Side-chain substitutions in a minibinder against Coprococcus YyaC

The target was the sporulation protein YyaC from Coprococcus, or possibly one domain of it. The site was a largely helical surface combining nonpolar side chains with polar and positively charged ones.

Target sequence: MYSSIWINSAQPDAADIFSRNLRYLLNRVNSRGKPLAFACIGSANVPGDSLGPLIGTILTRHGLPNVYGTMEWPLNALTLPHNMPLLKTVEKKYCLIAIDAAIGNPAQSGHLTLTEGALFPGSALRRQLPPVGQLHITGVFDNLTHPSARTLLPAFCYPLTYAILSLQNEAAISHRPALF

Starting minibinder, 94 residues: RRLTKAEVAAITRDLGKGDEDEKRERRKAFIRLLDEALDDGDIDEDERENLEDAGGILFWSLALAPRPDEDEKRRVRRILRRVFGLDIFDAFFD

Co-folded model of the target and the binder:
């Protein structure tokens, strides 16, 4: 966890802080300027674990290409193994960002994390799958299955959506090809 | 009116059940309940917590079928802004 950046989603400026840190890490990780892709990992019908699928749905509805994992078509423990060959192909042409829910203690709950490097699949998949992506984001819950975990979803989704969509606007301003 | 924990629990239990018409009607009833609760002048810390729980459930449900119609979008935008201070529009509601 030495490379993780922790942002409290409850702060009024969480979206700006997250956006600045995402751009900082992308400048390090994606110096070649590859277009972005997103692996949104989770289970649509599990309260906290729906974070990934929710983000994927939001980004897809906004018209972003190369988004994998939505509420209708989730990337979960059952489907991720079948999709790994595709994701590995995507990593060759794109900077792949993985998004998932994580479990932490109560003080960590409600934080977003940004970490350079791939996301490691959960222990149930540990021997079968390589890690996913070049940068990863988590929303931290103290319990993924408790119904009240849904109260954190707006606070996680807003900074993430704001930051990711802002990258498209910056590309247009800089006269670089759109990242999406 | 005051939104209670029992009401939030009942909404959570029932919101995703039924066919698309039943889901839409339940979501509209939920929106009306939250609108009424937010029209209350004084919201204490316990009621605010219940409103946040309900708002999270509402937000989650918008990613499910059926997609919200234009009236639902308008009302939900108001609710989420008042509950969370968030200005979430185009990603979910376009």

All structures and binding effects were computed rather than measured. The starting binder laid its third helix across target Met71, Arg150, Leu153, Pro154 and Cys157, while later residues reached target Ile58 and Tyr158. Each candidate was made from and compared with the working design, the best sequence up to that point.

The first candidate carried Asp53Phe in helix 3, where the aspartate had rested against target Thr151. The substitution was predicted to be highly beneficial for binding and entered the working design. The phenylalanine lay against target Pro147 and Ser148, and further contacts appeared from binder Ala63, Ala91 and Phe92 to target Thr57, His62 and Thr161, respectively. An aromatic ring probably suited the nonpolar proline surface better than a carboxylate, which is costly to remove from water.

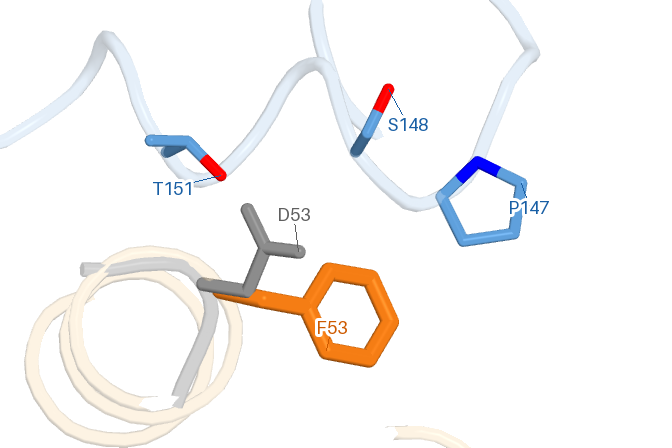
Asp53Phe is shown with the old side chain in gray, the new one in orange, and target Pro147, Ser148 and Thr151 in blue. Each close-up shows one of several predicted models, with close polar atoms joined by dashes; a bond that most other predictions lack is treated as absent in the text.

Gly56Asn added a side chain one turn along helix 3, where the glycine had only grazed target Arg150, Thr151 and Pro154. Checked in silico, it looked like a major downgrade. No reliable pose was obtained. The helix may have passed too close to the target here to accommodate asparagine.

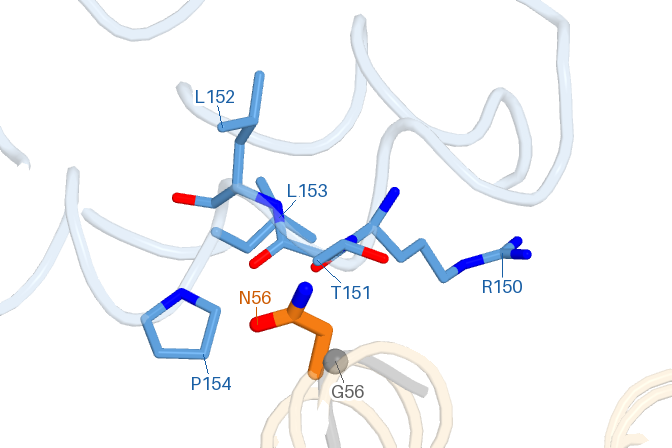
Gly56Asn is overlaid on the earlier pose beside target Arg150, Thr151 and Pro154.

Ala63Leu enlarged a helix 3 residue that had touched target Thr57 and Met71. It was expected to weaken the complex greatly. The binder could not be placed with confidence, possibly because a branched side chain overfilled a space suited to a methyl group.

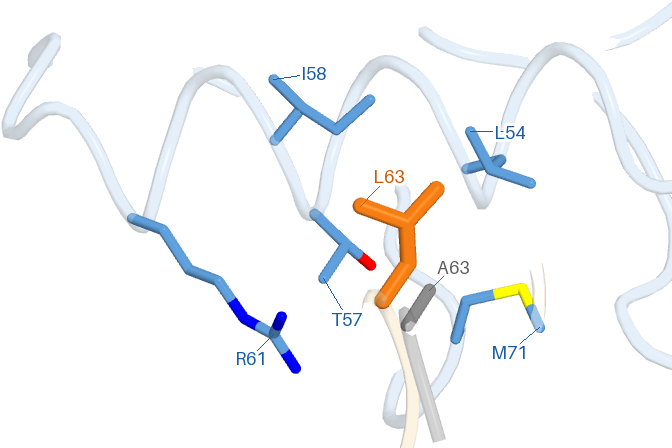
Ala63Leu is overlaid on the earlier pose near target Thr57, Arg61 and Met71.

Phe53Glu was paired with Phe89Asp in helix 5. Binder Phe53 had covered target Pro147 and Ser148, whereas Phe89 had scarcely reached target His175. With both introduced, the prediction was much looser binding. Glu53 touched target Pro147 and formed a salt bridge with Arg150, but the pose shifted, and binder Phe59 and Trp60 lost contact with target Leu153. The ion pair apparently did not compensate for the lost packing, although neither substitution could be blamed alone.

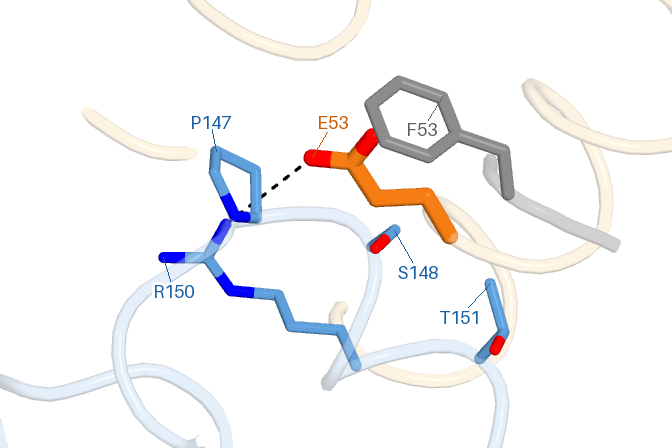
Phe53Glu is shown with target Pro147, Ser148, Arg150 and Thr151.

The next candidate combined Trp60Phe in helix 3 with Phe93Asp in helix 5. The tryptophan had hydrogen-bonded to the backbone of target Ala44 and contacted Leu54, Met71, Arg150 and Leu153, while binder Phe93 had brushed target Arg61. The pair gave a steep decline in predicted binding. In a shifted pose, Phe60 kept much of the packing but lost target Leu54 and the hydrogen bond, for which it has no side-chain donor. That loss may have contributed, as may the new charge at position 93.

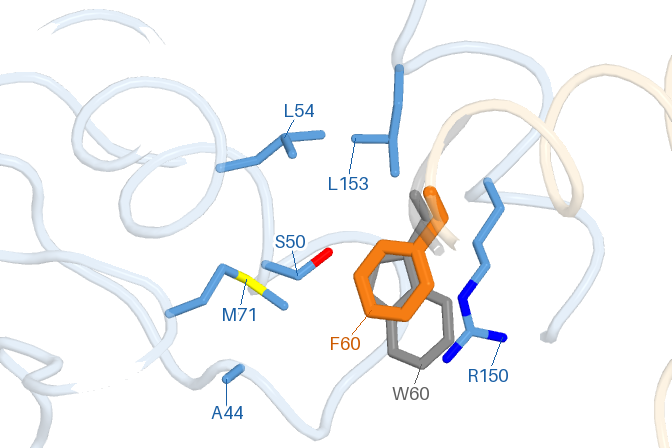
Trp60Phe is shown among target Ala44, Leu54, Met71, Arg150 and Leu153.

Gly56Trp placed the largest side chain where glycine had lightly touched target Arg150, Thr151 and Pro154. Modelling suggested that it severely hindered recognition of the target. As with asparagine, no dependable pose emerged. The same result from a polar and an aromatic residue pointed to a lack of room.

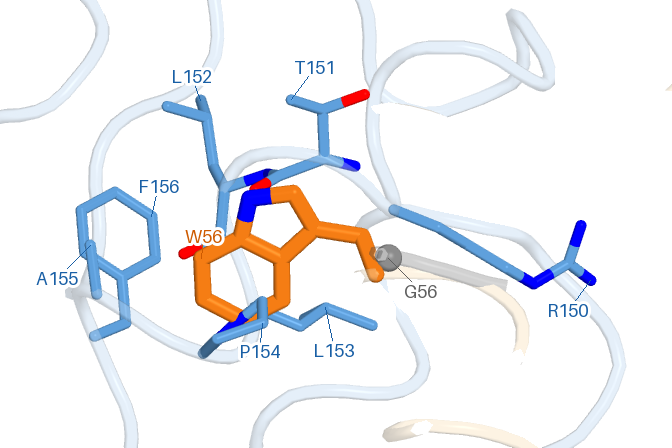
Gly56Trp is overlaid on the earlier pose beside target residues Arg150 through Phe156.

Glu52Gln in helix 3 and Phe89Tyr in helix 5 altered residues with only marginal contact to target Thr151 and His175, respectively. The pair was predicted to be beneficial for binding, and both joined Phe53 in the working design. Gln52 remained at the fringe of target Thr151, and Tyr89 made no persistent target contact. The contacts did not explain the gain, which could not be assigned to either substitution.

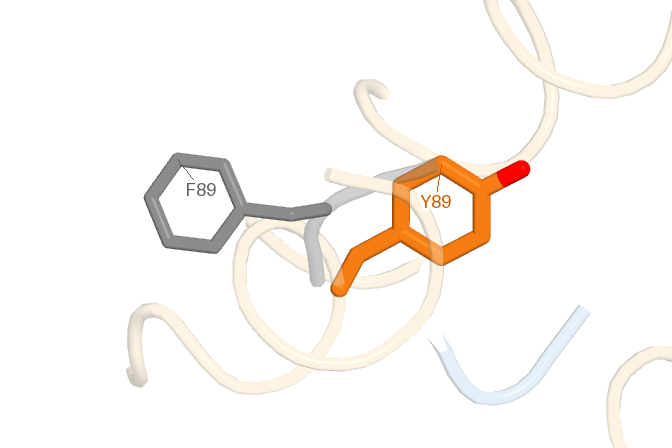
Phe89Tyr is shown with the old binder overlaid on the new pose and no target residue near enough to draw.

Phe92Leu changed a helix 5 residue whose ring by then rested on target Tyr158. In silico it looked like an upgrade, and it was carried forward. The leucine fitted among target Ile58, Cys157, Tyr158 and Thr161, and its backbone hydrogen-bonded to His62. A compact, branched side chain probably entered this mostly nonpolar space more easily than a flat ring.

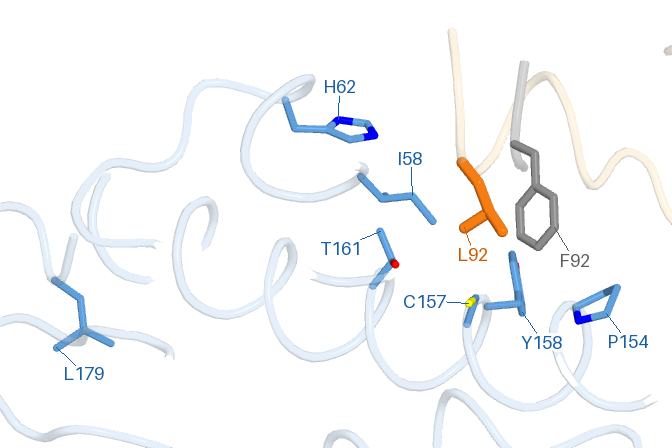
Phe92Leu is shown among target Ile58, His62, Cys157, Tyr158 and Thr161.

Ala91Gln lengthened the neighbouring binder residue, which had lain against target Tyr158. The complex was expected to be much weaker. In an altered pose, Gln91 touched target Arg176 and made a backbone-to-backbone hydrogen bond with Leu179, while binder Phe59 and Leu62 also met the target's C-terminal end. Binder Leu92, however, lost target His62, Cys157 and Tyr158, suggesting that the new contacts were a poor exchange for a well-seated helix 5.

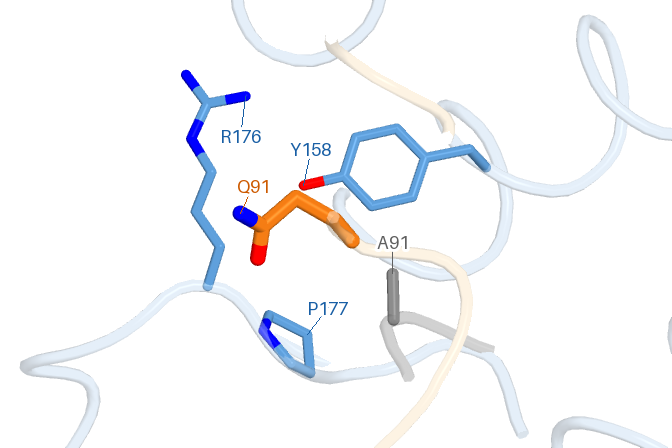
Ala91Gln is shown with target Tyr158, Arg176 and Pro177.

Ala63Ser added a hydroxyl to the alanine that had sat against target Thr57 and Met71 and hydrogen-bonded through its backbone to Arg61. When it was introduced, modelled binding became far looser. Serine retained the backbone bond but lost the packing. Taken with the leucine result, this suggested that position 63 needed to be both small and nonpolar.

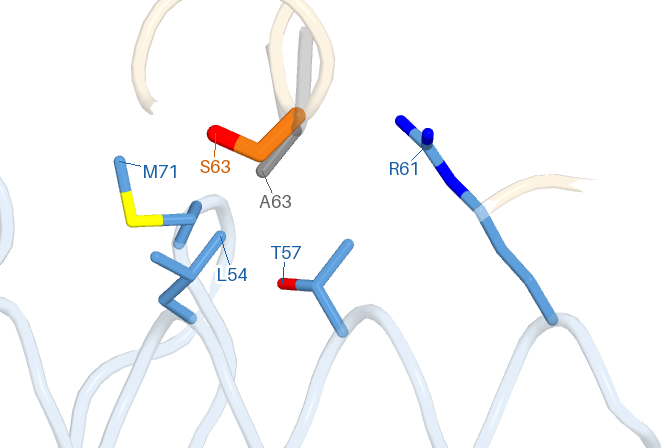
Ala63Ser is shown with target Leu54, Thr57, Arg61 and Met71.

Trp60Tyr replaced the indole that had contacted target Met71, Arg150 and Leu153 and bonded to the Ala44 backbone. The result was a large decline in computed binding. Tyrosine preserved the hydrogen bond but no longer reached target Leu153, and binder Ala63 came away from target Thr57 and Met71. A hydrogen bond thus seemed insufficient without the breadth of the indole.

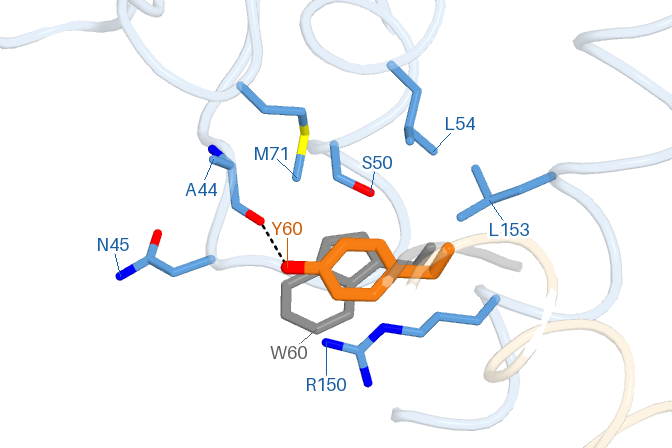
Trp60Tyr is shown among target Ala44, Met71, Arg150 and Leu153.

Phe93Leu removed a helix 5 ring that had leaned on target Ile58. Modelling suggested that it hindered recognition, though not drastically. Leu93 found no lasting target contact, the pose moved, and binder Leu64, Ile88 and Leu92 lost their links to target Met71, Pro154 and His62, respectively. The ring may have helped hold this end of the binder in position.

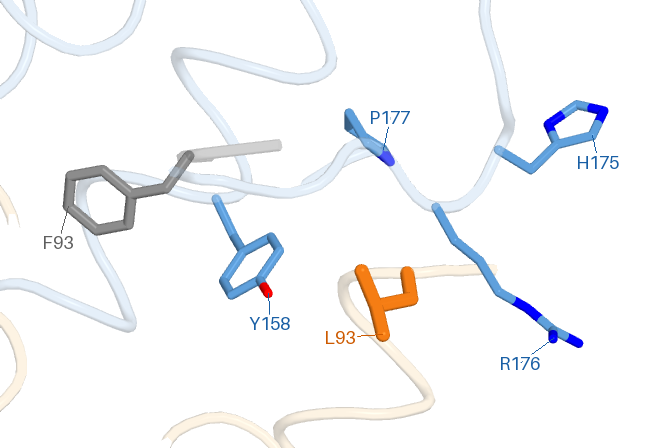
Phe93Leu is shown near target Tyr158, His175, Arg176 and Pro177, with the old binder overlaid on the new pose.

Leu62Lys in helix 3 was combined with Phe93Pro. The leucine backbone had hydrogen-bonded to target Arg61, and the phenylalanine had contacted target Ile58. Together they were predicted to be highly detrimental to binding. No trustworthy pose was available to interpret. Proline could have distorted helix 5, and lysine could have been repelled by the arginine, but their effects were not separated.

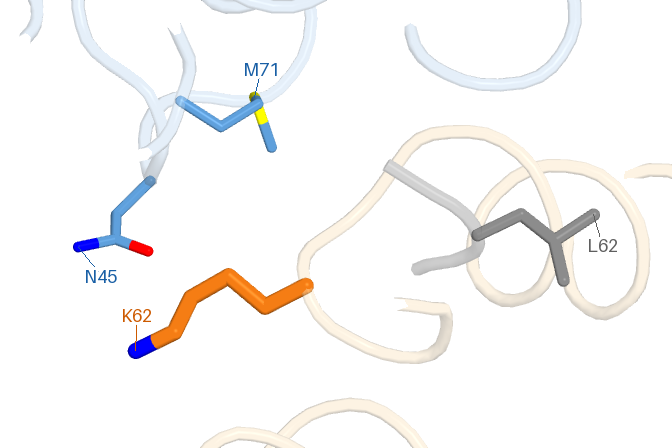
Leu62Lys is overlaid on the earlier pose near target Asn45 and Met71.

Leu64Trp enlarged a residue in the loop after helix 3 that had touched target Met71. On computation it appeared to be a substantial downgrade. The tryptophan kept that contact and also reached target Ala44, but binder Ala63 lost target Thr57, and binder Arg67 no longer lay against target Arg61. The extra bulk probably disturbed the fit of its neighbours.

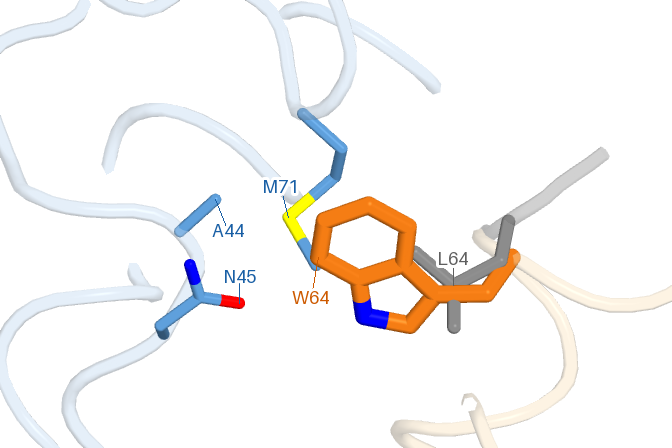
Leu64Trp is shown with target Ala44, Asn45 and Met71.

Leu62Tyr and Leu92Val were made together. Binder Leu62 had formed a backbone hydrogen bond with target Arg61, while Leu92 had formed one with target His62 and nestled among Ile58, Cys157, Tyr158 and Thr161. The pair was expected to weaken the complex sharply, and the binder's placement was uncertain. Valine is shorter than leucine and less favorable in helices, which may have mattered, but an effect of the tyrosine could not be excluded.

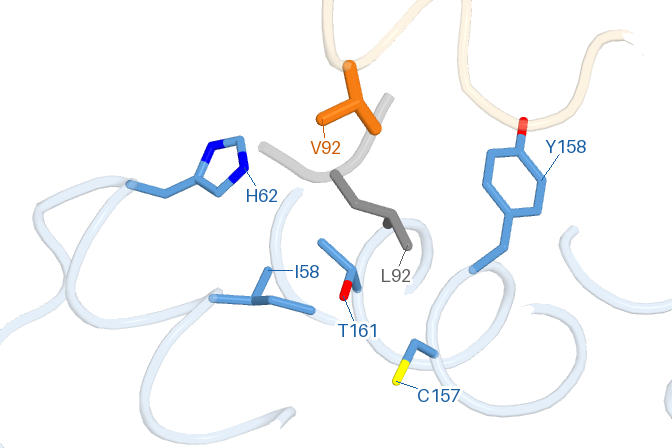
Leu92Val is overlaid on the earlier pose among target Ile58, His62, Cys157, Tyr158 and Thr161.

Trp60Glu put an acid in place of the ring that had spanned target Met71, Arg150 and Leu153 and bonded to Ala44. With this substitution, much looser binding was predicted. Glutamate still touched target Met71 and formed a salt bridge with Arg150, but lost Ala44 and Leu153, and the packing of binder Ala63 and Ile88 was also lost. Charge pairing was apparently no replacement for the indole's shape and hydrogen bond.

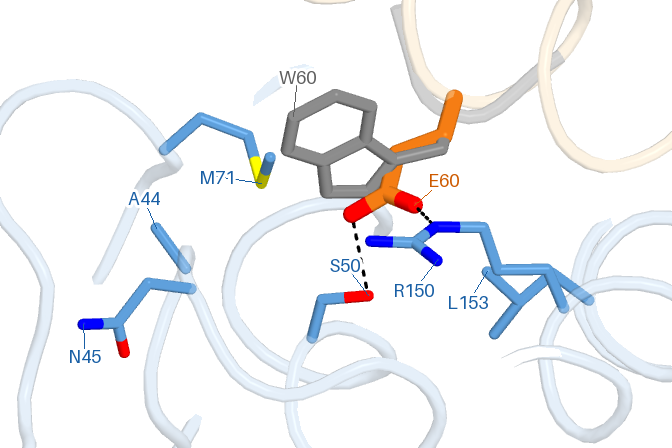
Trp60Glu is shown among target Ala44, Met71, Arg150 and Leu153.

Arg67Asn shortened and neutralized a binder loop residue that had rested against target Arg61 despite their like charges. It brought a large drop in predicted binding. With no convincing pose, the cause remained unclear. Arginine side chains can stack, so their packing may have outweighed the repulsion, or Arg67 may have supported the loop's shape.

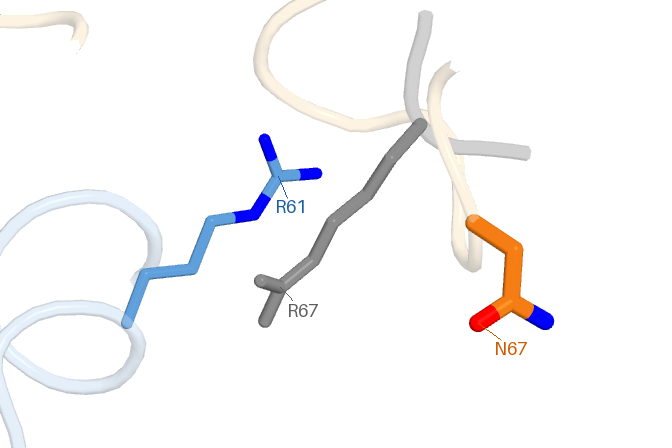
Arg67Asn is overlaid on the earlier pose beside target Arg61.

The best design overall was the Phe92Leu candidate, which also carried Glu52Gln, Asp53Phe and Phe89Tyr. It ranked far above the start and had a confidently predicted interface.

Final sequence: RRLTKAEVAAITRDLGKGDEDEKRERRKAFIRLLDEALDDGDIDEDERENLQFAGGILFWSLALAPRPDEDEKRRVRRILRRVFGLDIYDALFD

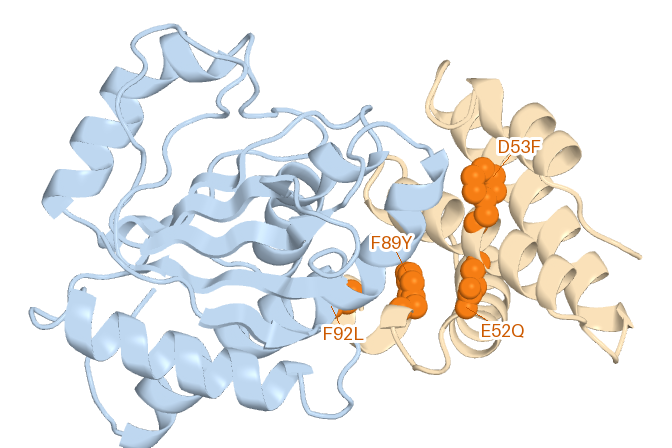
The final complex is shown with the target in pale blue, the binder in pale orange, and side chains differing from the start as orange spheres.

The predictions favored a closely fitted, largely nonpolar interface carried by binder helices 3 and 5. On helix 3, this meant phenylalanine at 53 against target Pro147 and Ser148, glycine at 56, and alanine at 63 against target Thr57 and Met71. Position 60 favored tryptophan, the only residue tried that both reached target Leu153 and bonded to the Ala44 backbone. Binder Phe59, Phe84 and Ile88 gathered around target Pro154 but were never varied. In the loop, Leu64 and Arg67 were preferred against target Met71 and Arg61. Helix 5 favored a small alanine at 91, leucine at 92 between target Ile58 and Tyr158, and an aromatic phenylalanine at 93. Binder Gln52 and Tyr89 were supported only as a pair.

The predictions disfavored added bulk at binder positions 56, 63, 64 and 91, a hydroxyl at 63, and asparagine in place of Arg67. They also argued against giving up aromatic packing for a salt bridge to target Arg150, or the seating of helix 5 for contacts with the target's C-terminal end.